Reshaping a nanobody against a tRNA deaminase

The starting design was a 119-residue nanobody set against the loops and neighbouring helices of a tRNA-specific adenosine deaminase from Methanomicrobia. All structures and outcomes here were computed by a prediction model, and none was measured.

Target, possibly one domain of the enzyme: MDRFMKSAIEEATKGLSEGGIPIGSVLVKESRIIGKGHNQRIQKSDPMAHAEIDCLRNAGRIGSYKDTVLYSTLMPCYLCAGAVVQFGIKKVVVGESRTFEGALQ

Starting nanobody: QVQLVESGGGLVQAGGSLRLSCAASGSIGYTLAMGWYRQAPGKQRELVATILRSGTLVYADSVKGRFTISRDNAKNTVYLQMNSLKPEDTAVYYCRHISVPGGDIYDYWGQGTQVTVSS

Folding the sequences together gives this model.
């Protein structure tokens, strides 16, 4: 298993231990994790608190997202795919069986 | 809709074993996770064990080495083998099933099964 996907799964398990939904994401630049996040919809009572959004918020203002890779344990929803496109993130790696369809559509 | 039926709880002496089962039925869809939480009187509900779709197993530190989670995908059933039980394991055990049928996330809980471990 890819070590970055393993880190995204670790974020998912943190969410699970908090009573949340086990979806995690990491943002990678130059082979380094520069942001991590997990679904916080239950923990924060916030329908917008998706793993990918949490991850991007935690990465913060990094200048450009174009040279980054987003790893997510589940196919990004329409909201999160919009963020990926808006920020110019060129590659999303998804850990579930439908990995090649989600964020690019 | 997903319905969850837990079974296997009961009274057992310390050091003993129990096996919990949780059978899921209905419009299950894409399963993200199945597992177990527990809640003792006066305490917050806590994670016990979960198996993720990826096959990743997650255990609370307090049960590692004593409890084993497994699943039978053909029966949509998750099991919790609880060995070396301690009085502090006494709680209502809830099955949890998280699925994504058609793009939104649905979080289902069983009604709970009592596990009582006597000293």
């Amino acid at each position: 298993m890819d070590r970055f996907m393993k880190s995204a799964i670790e974020e998912a398990t943190k969410g699970l231990s908090e009573g949340g939904i086990p979806i995690g994401s990491v943002l990678v630049k130059e082979s380094r994790i520069i942001g991590k996040g997990h679904n916080q919809r239950i923990q924060k009572s916030d329908p917008m608190a998706h793993a990918e959004i949490d991850c991007l918020r935690n990465a913060g203002r990094i200048g450009s997202y174009k040279d980054t890779v987003l790893y997510s344990t589940l196919m990004p929803c329409y909201l999160c795919a919009g963020a990926v496109v808006q920020f110019g993130i060129k590659k999303v790696v998804v850990g579930e069986s439908r990995t090649f369809e989600g964020a690019l559509q | 809709q997903v319905q969850l039926v837990e079974s296997g709880g009961g009274l057992v002496q310390a050091g003993g074993s129990l096996r919990l089962s949780c059978a899921a039925s209905g419009s299950i869809g894409y399963t993200l996770a199945m597992g177990w939480y527990r809640q003792a009187p006066g305490k917050q509900r806590e994670l016990v064990a979960t198996i993720l779709r990826s096959g990743t197993l997650v255990y609370a530190d307090s049960v590692k080495g004593r409890f084993t989670i497994s699943r039978d995908n053909a029966k949509n059933t998750v099991y919790l083998q609880m060995n070396s039980l301690k009085p502090e394991d006494t709680a209502v055990y809830y099955c949890r099933h998280i699925s994504v049928p058609g793009g939104d996330i649905y979080d289902y809980w069983g009604q709970g099964t009592q596990v009582t471990v006597s000293s």

Numbering runs sequentially along each chain, without an antibody scheme. The binder's L32 in CDR1, L52 in CDR2, and I98 and I105 in CDR3 surrounded a hydrophobic target loop made of I21, P22 and I23. Its L47, T50, T56 and V58 lay along the target helix carrying I9, T13, L16 and S17. Binder Y37 hydrogen-bonded to the target backbone at L16, and R96 did so at G19 and G20. Each variant was built on the best design so far, the incumbent, and compared with it.

The first variant combined L32H and I98F. The leucine had touched target P22 and I23, and the isoleucine I21 and P22. The pair was predicted to bind better and became the incumbent. H32 hydrogen-bonded to the backbone of target P22 and rested against P22 and L74, while F98 kept the old contacts and reached target L16. The new bond, the broader ring or both may have helped.

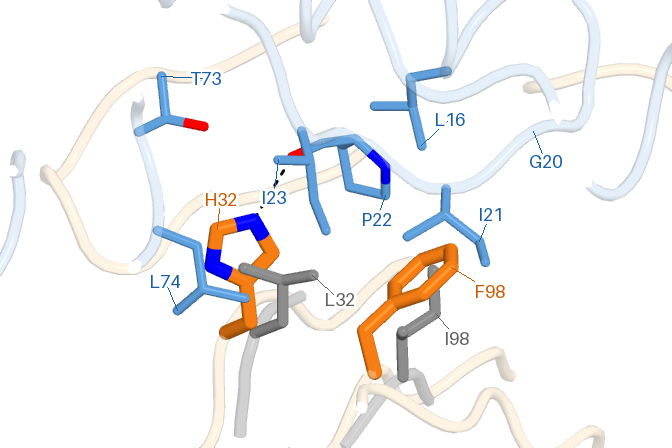
L32H and I98F by target L16, I21, P22 and L74, with old side chains gray, new ones orange and target residues blue. Throughout, dashed lines are the polar contacts of just the one model drawn; the description keeps to bonds found in a majority of the models.

Next came T50G and G102R. T50 had leaned on target L16, while G102 had no lasting contact. Predicted binding improved, and both changes were kept. G50 only grazed L16, R102 found no steady partner, and binder Y30 and V58 eased off target L74 and L16, respectively. These contacts do not explain the gain.

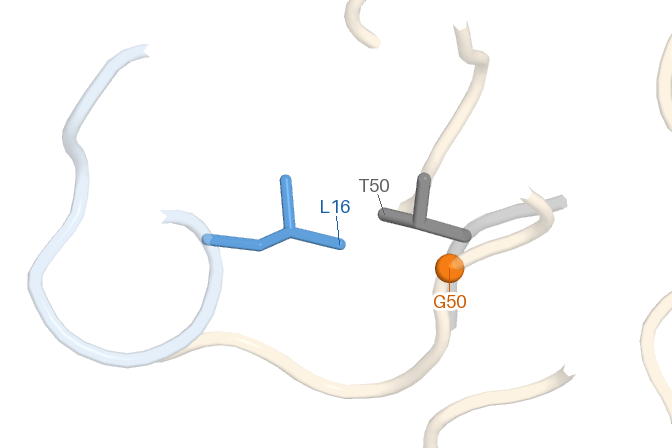
T50G beside target L16.

V58I and D107N altered a valine resting on target T13 and an aspartate that brushed target I42. This variant was predicted to bind worse and was dropped. Both new residues made the same contacts as the old, leaving the cause unclear.

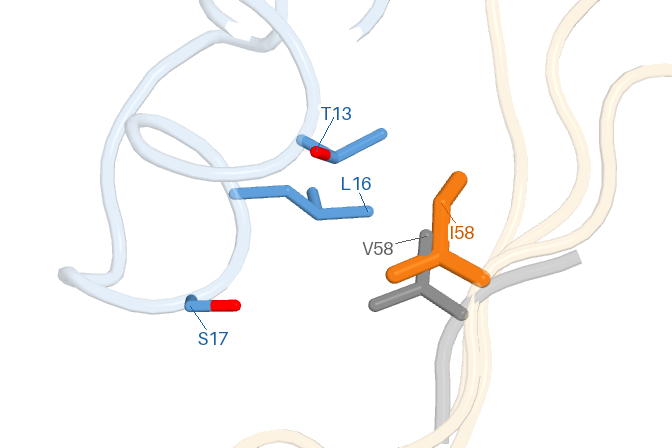
V58I beside target T13, L16 and S17.

G50A and I105Y replaced the glycine near target L16 and an isoleucine touching target I21, I23 and L74. The prediction was for far worse binding. A50 made firmer contact with L16, but Y105 kept only I21. The tyrosine may have been too bulky for the isoleucine's place, though the alanine could share the blame.

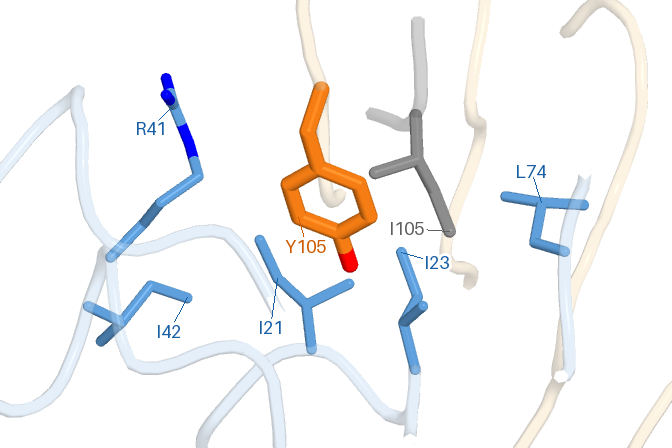
I105Y among target I21, I23, R41, I42 and L74.

Another variant joined L52F to the reversions G50T and F98I. L52 had touched target P22, G50 had skimmed L16, and F98 had spanned L16, I21 and P22. It was predicted to bind far worse, and the model could not place it reliably. Shrinking one neighbour of P22 while enlarging another may have spoiled the fit.

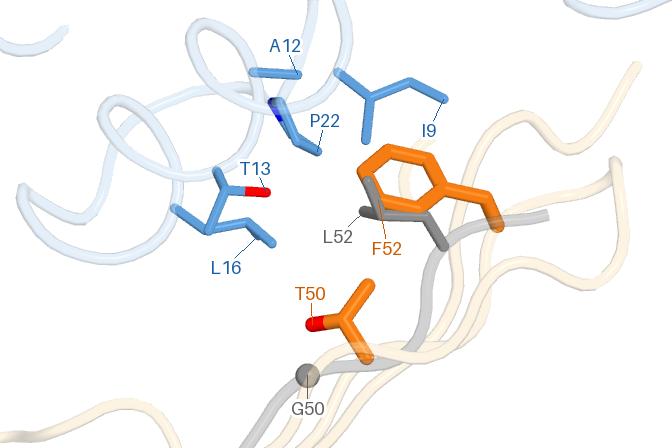
L52F and G50T near target T13, L16 and P22.

A33F, F98R and I105W changed an alanine at the edge of target P22 and two hydrophobic residues that shared target I21. Binding was predicted to be far worse. No dependable complex emerged, but crowding from the large rings and a charge against a nonpolar surface are both plausible causes.

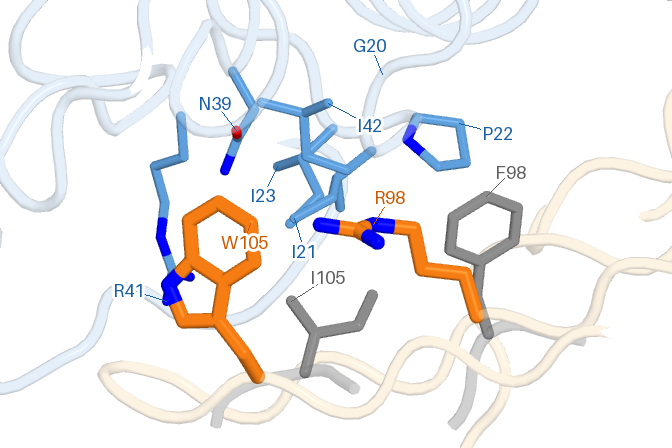
I105W and F98R laid onto the earlier design's pose, near target I21, P22, I23 and R41.

Y30K and F98L replaced a tyrosine lightly touching target L74 and E96 and the ring over target L16, I21 and P22. The result was predicted to bind far worse. The binder shifted, K30 had no stable partner, and L98 reached only I21. Despite some new contacts elsewhere, binder H32 lost its hydrogen bond and packing, suggesting that the ring had helped seat its neighbours.

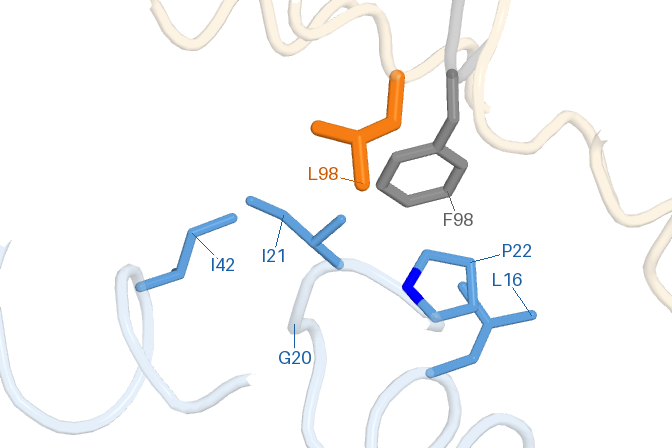
F98L by target L16, G20, I21 and P22.

L52F was then paired with F98G, at two positions that both met target P22. This variant was predicted to bind far worse and had no trustworthy pose. Glycine probably left a gap over the target loop that a ring at binder position 52 could not fill.

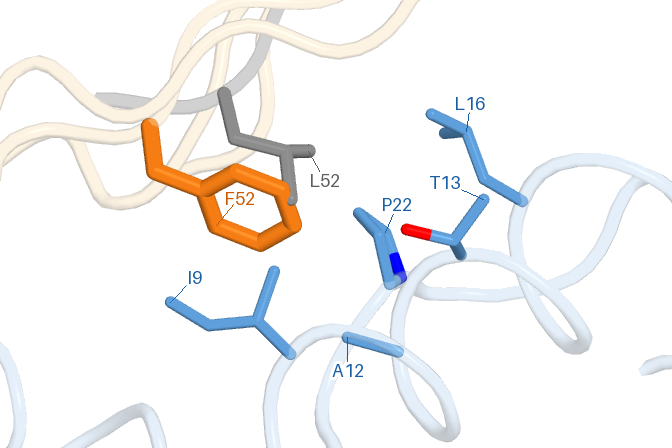
L52F near target I9, T13, L16 and P22.

A33P and F98E again changed the alanine bordering target P22 and the ring covering it. Predicted binding was far worse, with the placement too uncertain to read contacts. Glutamate is costly to bury against hydrocarbon, and proline may have strained the binder's backbone.

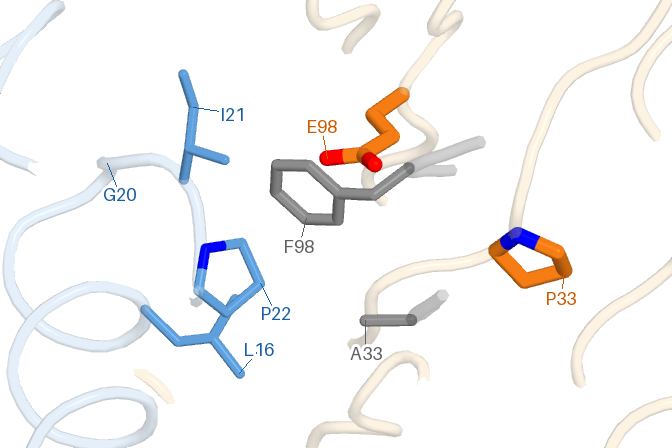
F98E and A33P by target L16, I21 and P22.

With I105Q and D107F, the outgoing residues were the isoleucine on target I21, I23 and L74 and the aspartate just reaching I42. The variant was predicted to bind far worse. F107 settled against I42, but Q105 held nothing steadily, so the new packing apparently did not repay the loss.

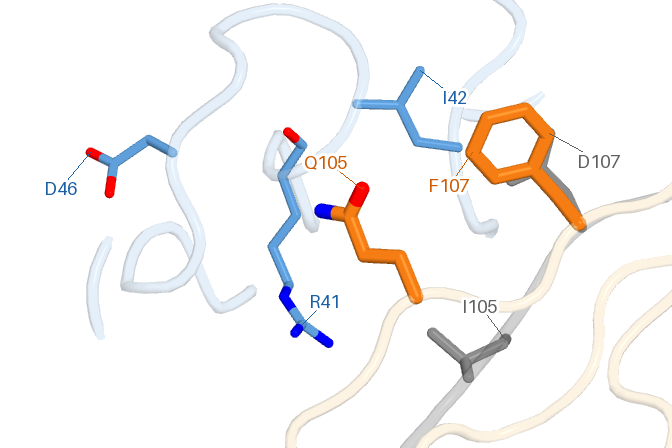
I105Q and D107F near target R41, I42 and D46, with the old binder laid onto the new pose.

H32L and L52E replaced the histidine bonded to target P22 and the leucine resting on that proline. The model predicted far worse binding. L32 touched target I23 and L74, while E52 hydrogen-bonded to T13 and met L16 and P22. The bonds from binder H32 and Y37 to the target backbone were both gone, which may have outweighed the new one.

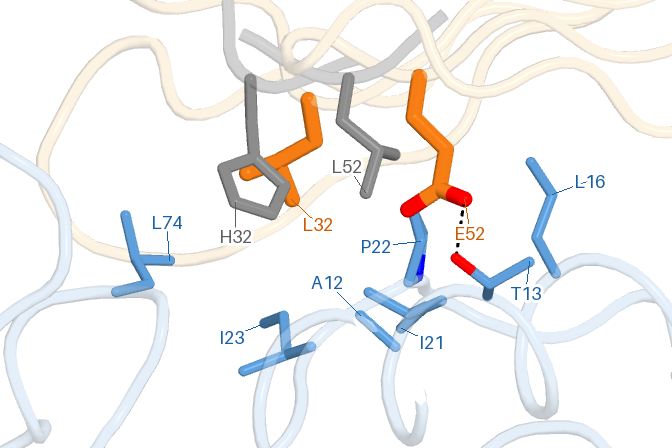
L52E and H32L among target T13, L16, P22, I23 and L74.

T56I, V100N and Y106F came together. T56 had touched target I9 and V100 target L74, while Y106 had no regular partner. This variant was predicted to bind better and took over as the incumbent. I56 stayed on I9, N100 let go, and F106 lay against target I21, R41 and I42. In the shifted pose, binder H32 gained target I21 and I23 as binder I105 gave them up. Losing the tyrosine hydroxyl may have let the ring settle in, although no change was tested alone.

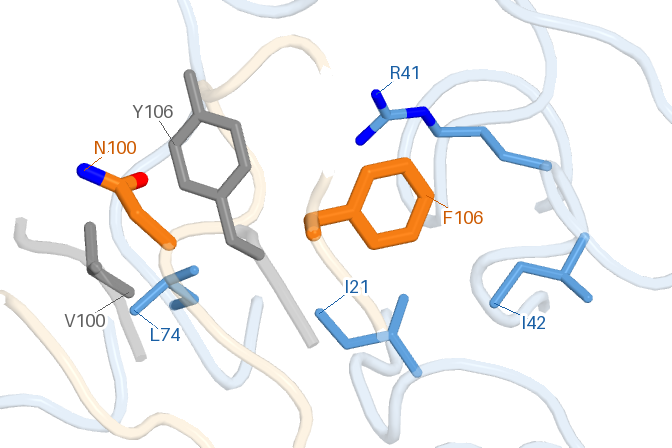
Y106F and V100N by target I21, R41, I42 and L74.

R96L and F106I changed that ring and the arginine bonded to the backbone of target G19. The pair was predicted to bind far worse. Neither replacement held the target, the pose moved, and binder H32 lost its grip on target P22. Leucine's side chain cannot donate a hydrogen bond, and isoleucine probably lacked the ring's reach.

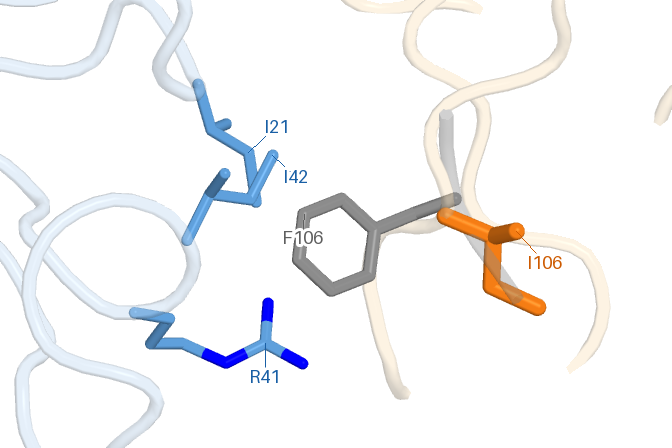
F106I beside target I21, R41 and I42.

F98G, P101Y and F106N altered three residues around target I21. In this incumbent, P101 also touched target I23 and L74, and its backbone hydrogen-bonded to R41. Far worse binding was predicted, without a reliable pose. Removing both phenylalanines likely stripped away much of the hydrophobic contact, and losing proline may have loosened CDR3.

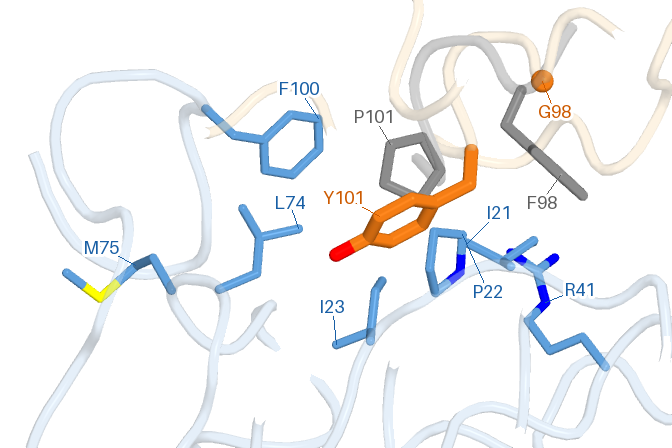
P101Y and F98G near target I21, P22, I23, R41 and L74.

R96S, F106H and D107Y replaced the arginine at target G19, the ring on I21, R41 and I42, and an aspartate now resting on I42. This combination was predicted to bind far worse and could not be positioned with confidence. Serine was probably too short for the arginine's bond, and histidine perhaps too polar for the ring's site.

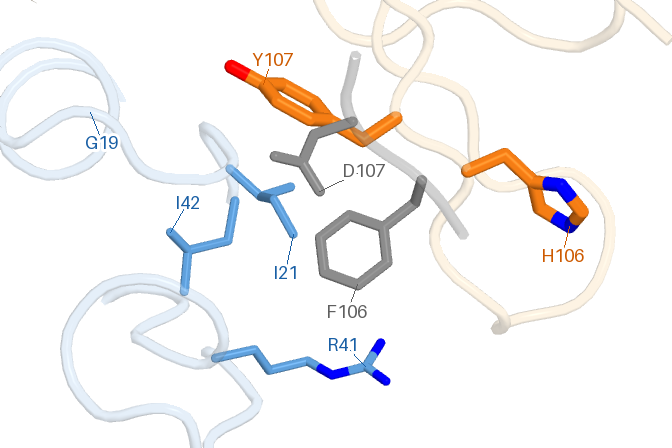
D107Y and F106H by target G19, I21, R41 and I42.

S99M and D107L changed a serine grazing target I21 and the aspartate on I42. The variant was predicted to bind far worse. L107 kept I42, M99 had no consistent contact, and binder R102 gained polar links to target H50 and E52. Binder H32 and P101 both lost target I21, however, suggesting a poorer fit around the loop.

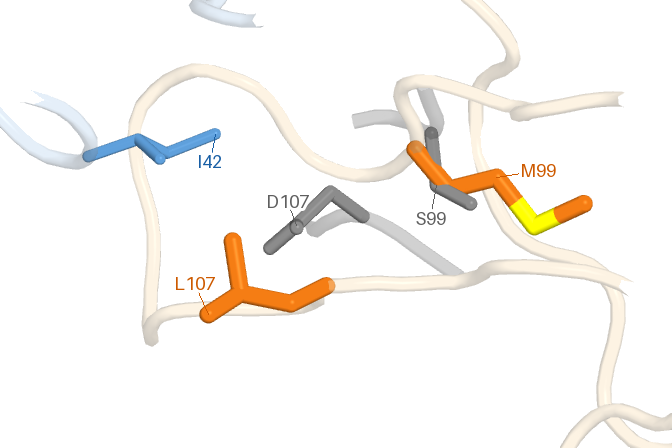
D107L and S99M with target I42.

R53K and F98H replaced an arginine with no steady contact and the ring covering target L16, G20, I21 and P22. Binding was predicted to be far worse. K53 stayed unengaged, and H98 retained only P22. The smaller, more polar ring is the likelier cause, though it was not isolated.

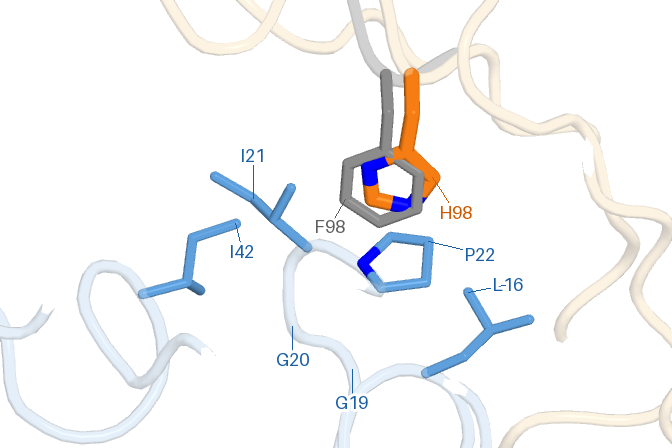
F98H among target L16, G20, I21 and P22.

H32L and I56T restored two starting residues. H32 had contacted target I21, P22, I23 and L74, and I56 had touched I9. The variant was predicted to bind worse. T56 still met I9, but L32 kept only I23 and L74, and the pose shifted. A new salt bridge from binder D104 to target R41 apparently did not offset the lost backbone bond and packing.

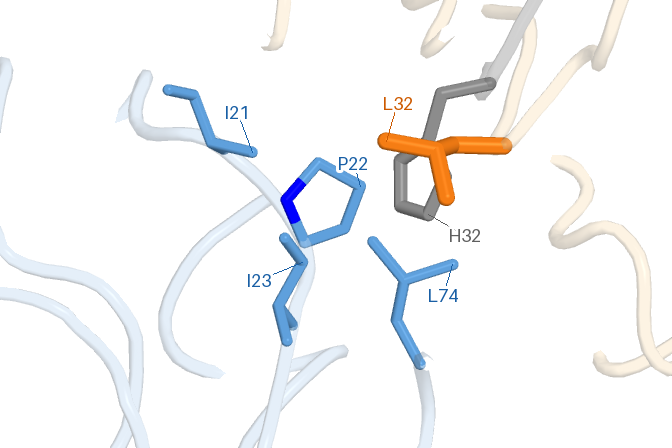
H32L beside target I21, P22, I23 and L74.

R96D and F106S exchanged the arginine bonded to target G19 and the ring against I21, R41 and I42. The prediction was for far worse binding. Neither new residue kept a stable contact, probably because both were short and aspartate cannot stand in for arginine as a donor. Binder R102 again reached target H50 and E52 without rescuing the design.

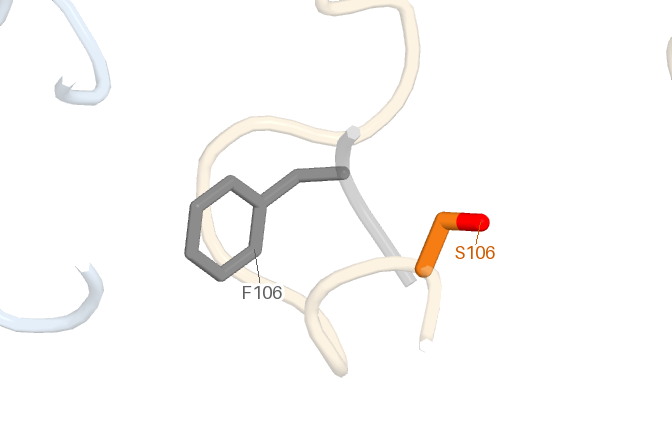
F106S with the old binder laid onto the new pose and no target residue close enough to draw.

The best design overall carried L32H, T50G, T56I, I98F, V100N, G102R and Y106F. It was predicted to bind far better than the start, with a confidently modelled interface.

Final nanobody: QVQLVESGGGLVQAGGSLRLSCAASGSIGYTHAMGWYRQAPGKQRELVAGILRSGILVYADSVKGRFTISRDNAKNTVYLQMNSLKPEDTAVYYCRHFSNPRGDIFDYWGQGTQVTVSS

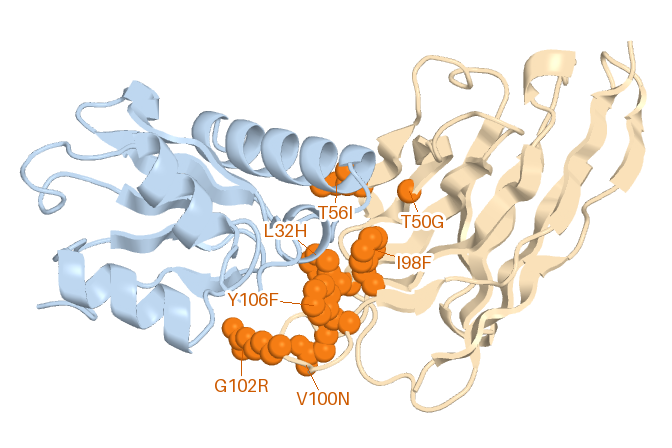
The final complex, with the target pale blue, the binder pale orange and side chains that differ from the start as orange spheres.

The predictions favor a binder that wraps the target's I21, P22 and I23 loop in close-fitting rings and hydrogen-bonds to the nearby backbone. Because changes always came in groups, each position's role remains an inference. The strongest case is for phenylalanine at binder position 98, bridging that loop and target L16: every variant that replaced it was predicted to bind far worse. Around it, the favored binder has histidine at 32 and arginine at 96, bonding to the target backbone at P22 and G19, and phenylalanine at 106 against target I21, R41 and I42.

In support, binder P101 covers target I21, I23 and L74, and binder R102 bonds to the backbone of target M75 and P76. The binder's Y37 and aliphatic L47, I56 and V58 line the target helix, with L52 on target P22. The predictions argue against small, polar or charged replacements for either phenylalanine, against aliphatic substitutes for them, and against shortening R96. Variants that altered binder A33, G50, L52, I105 or D107 also lost ground, and new salt bridges elsewhere did not make up for a looser hold on the target loop.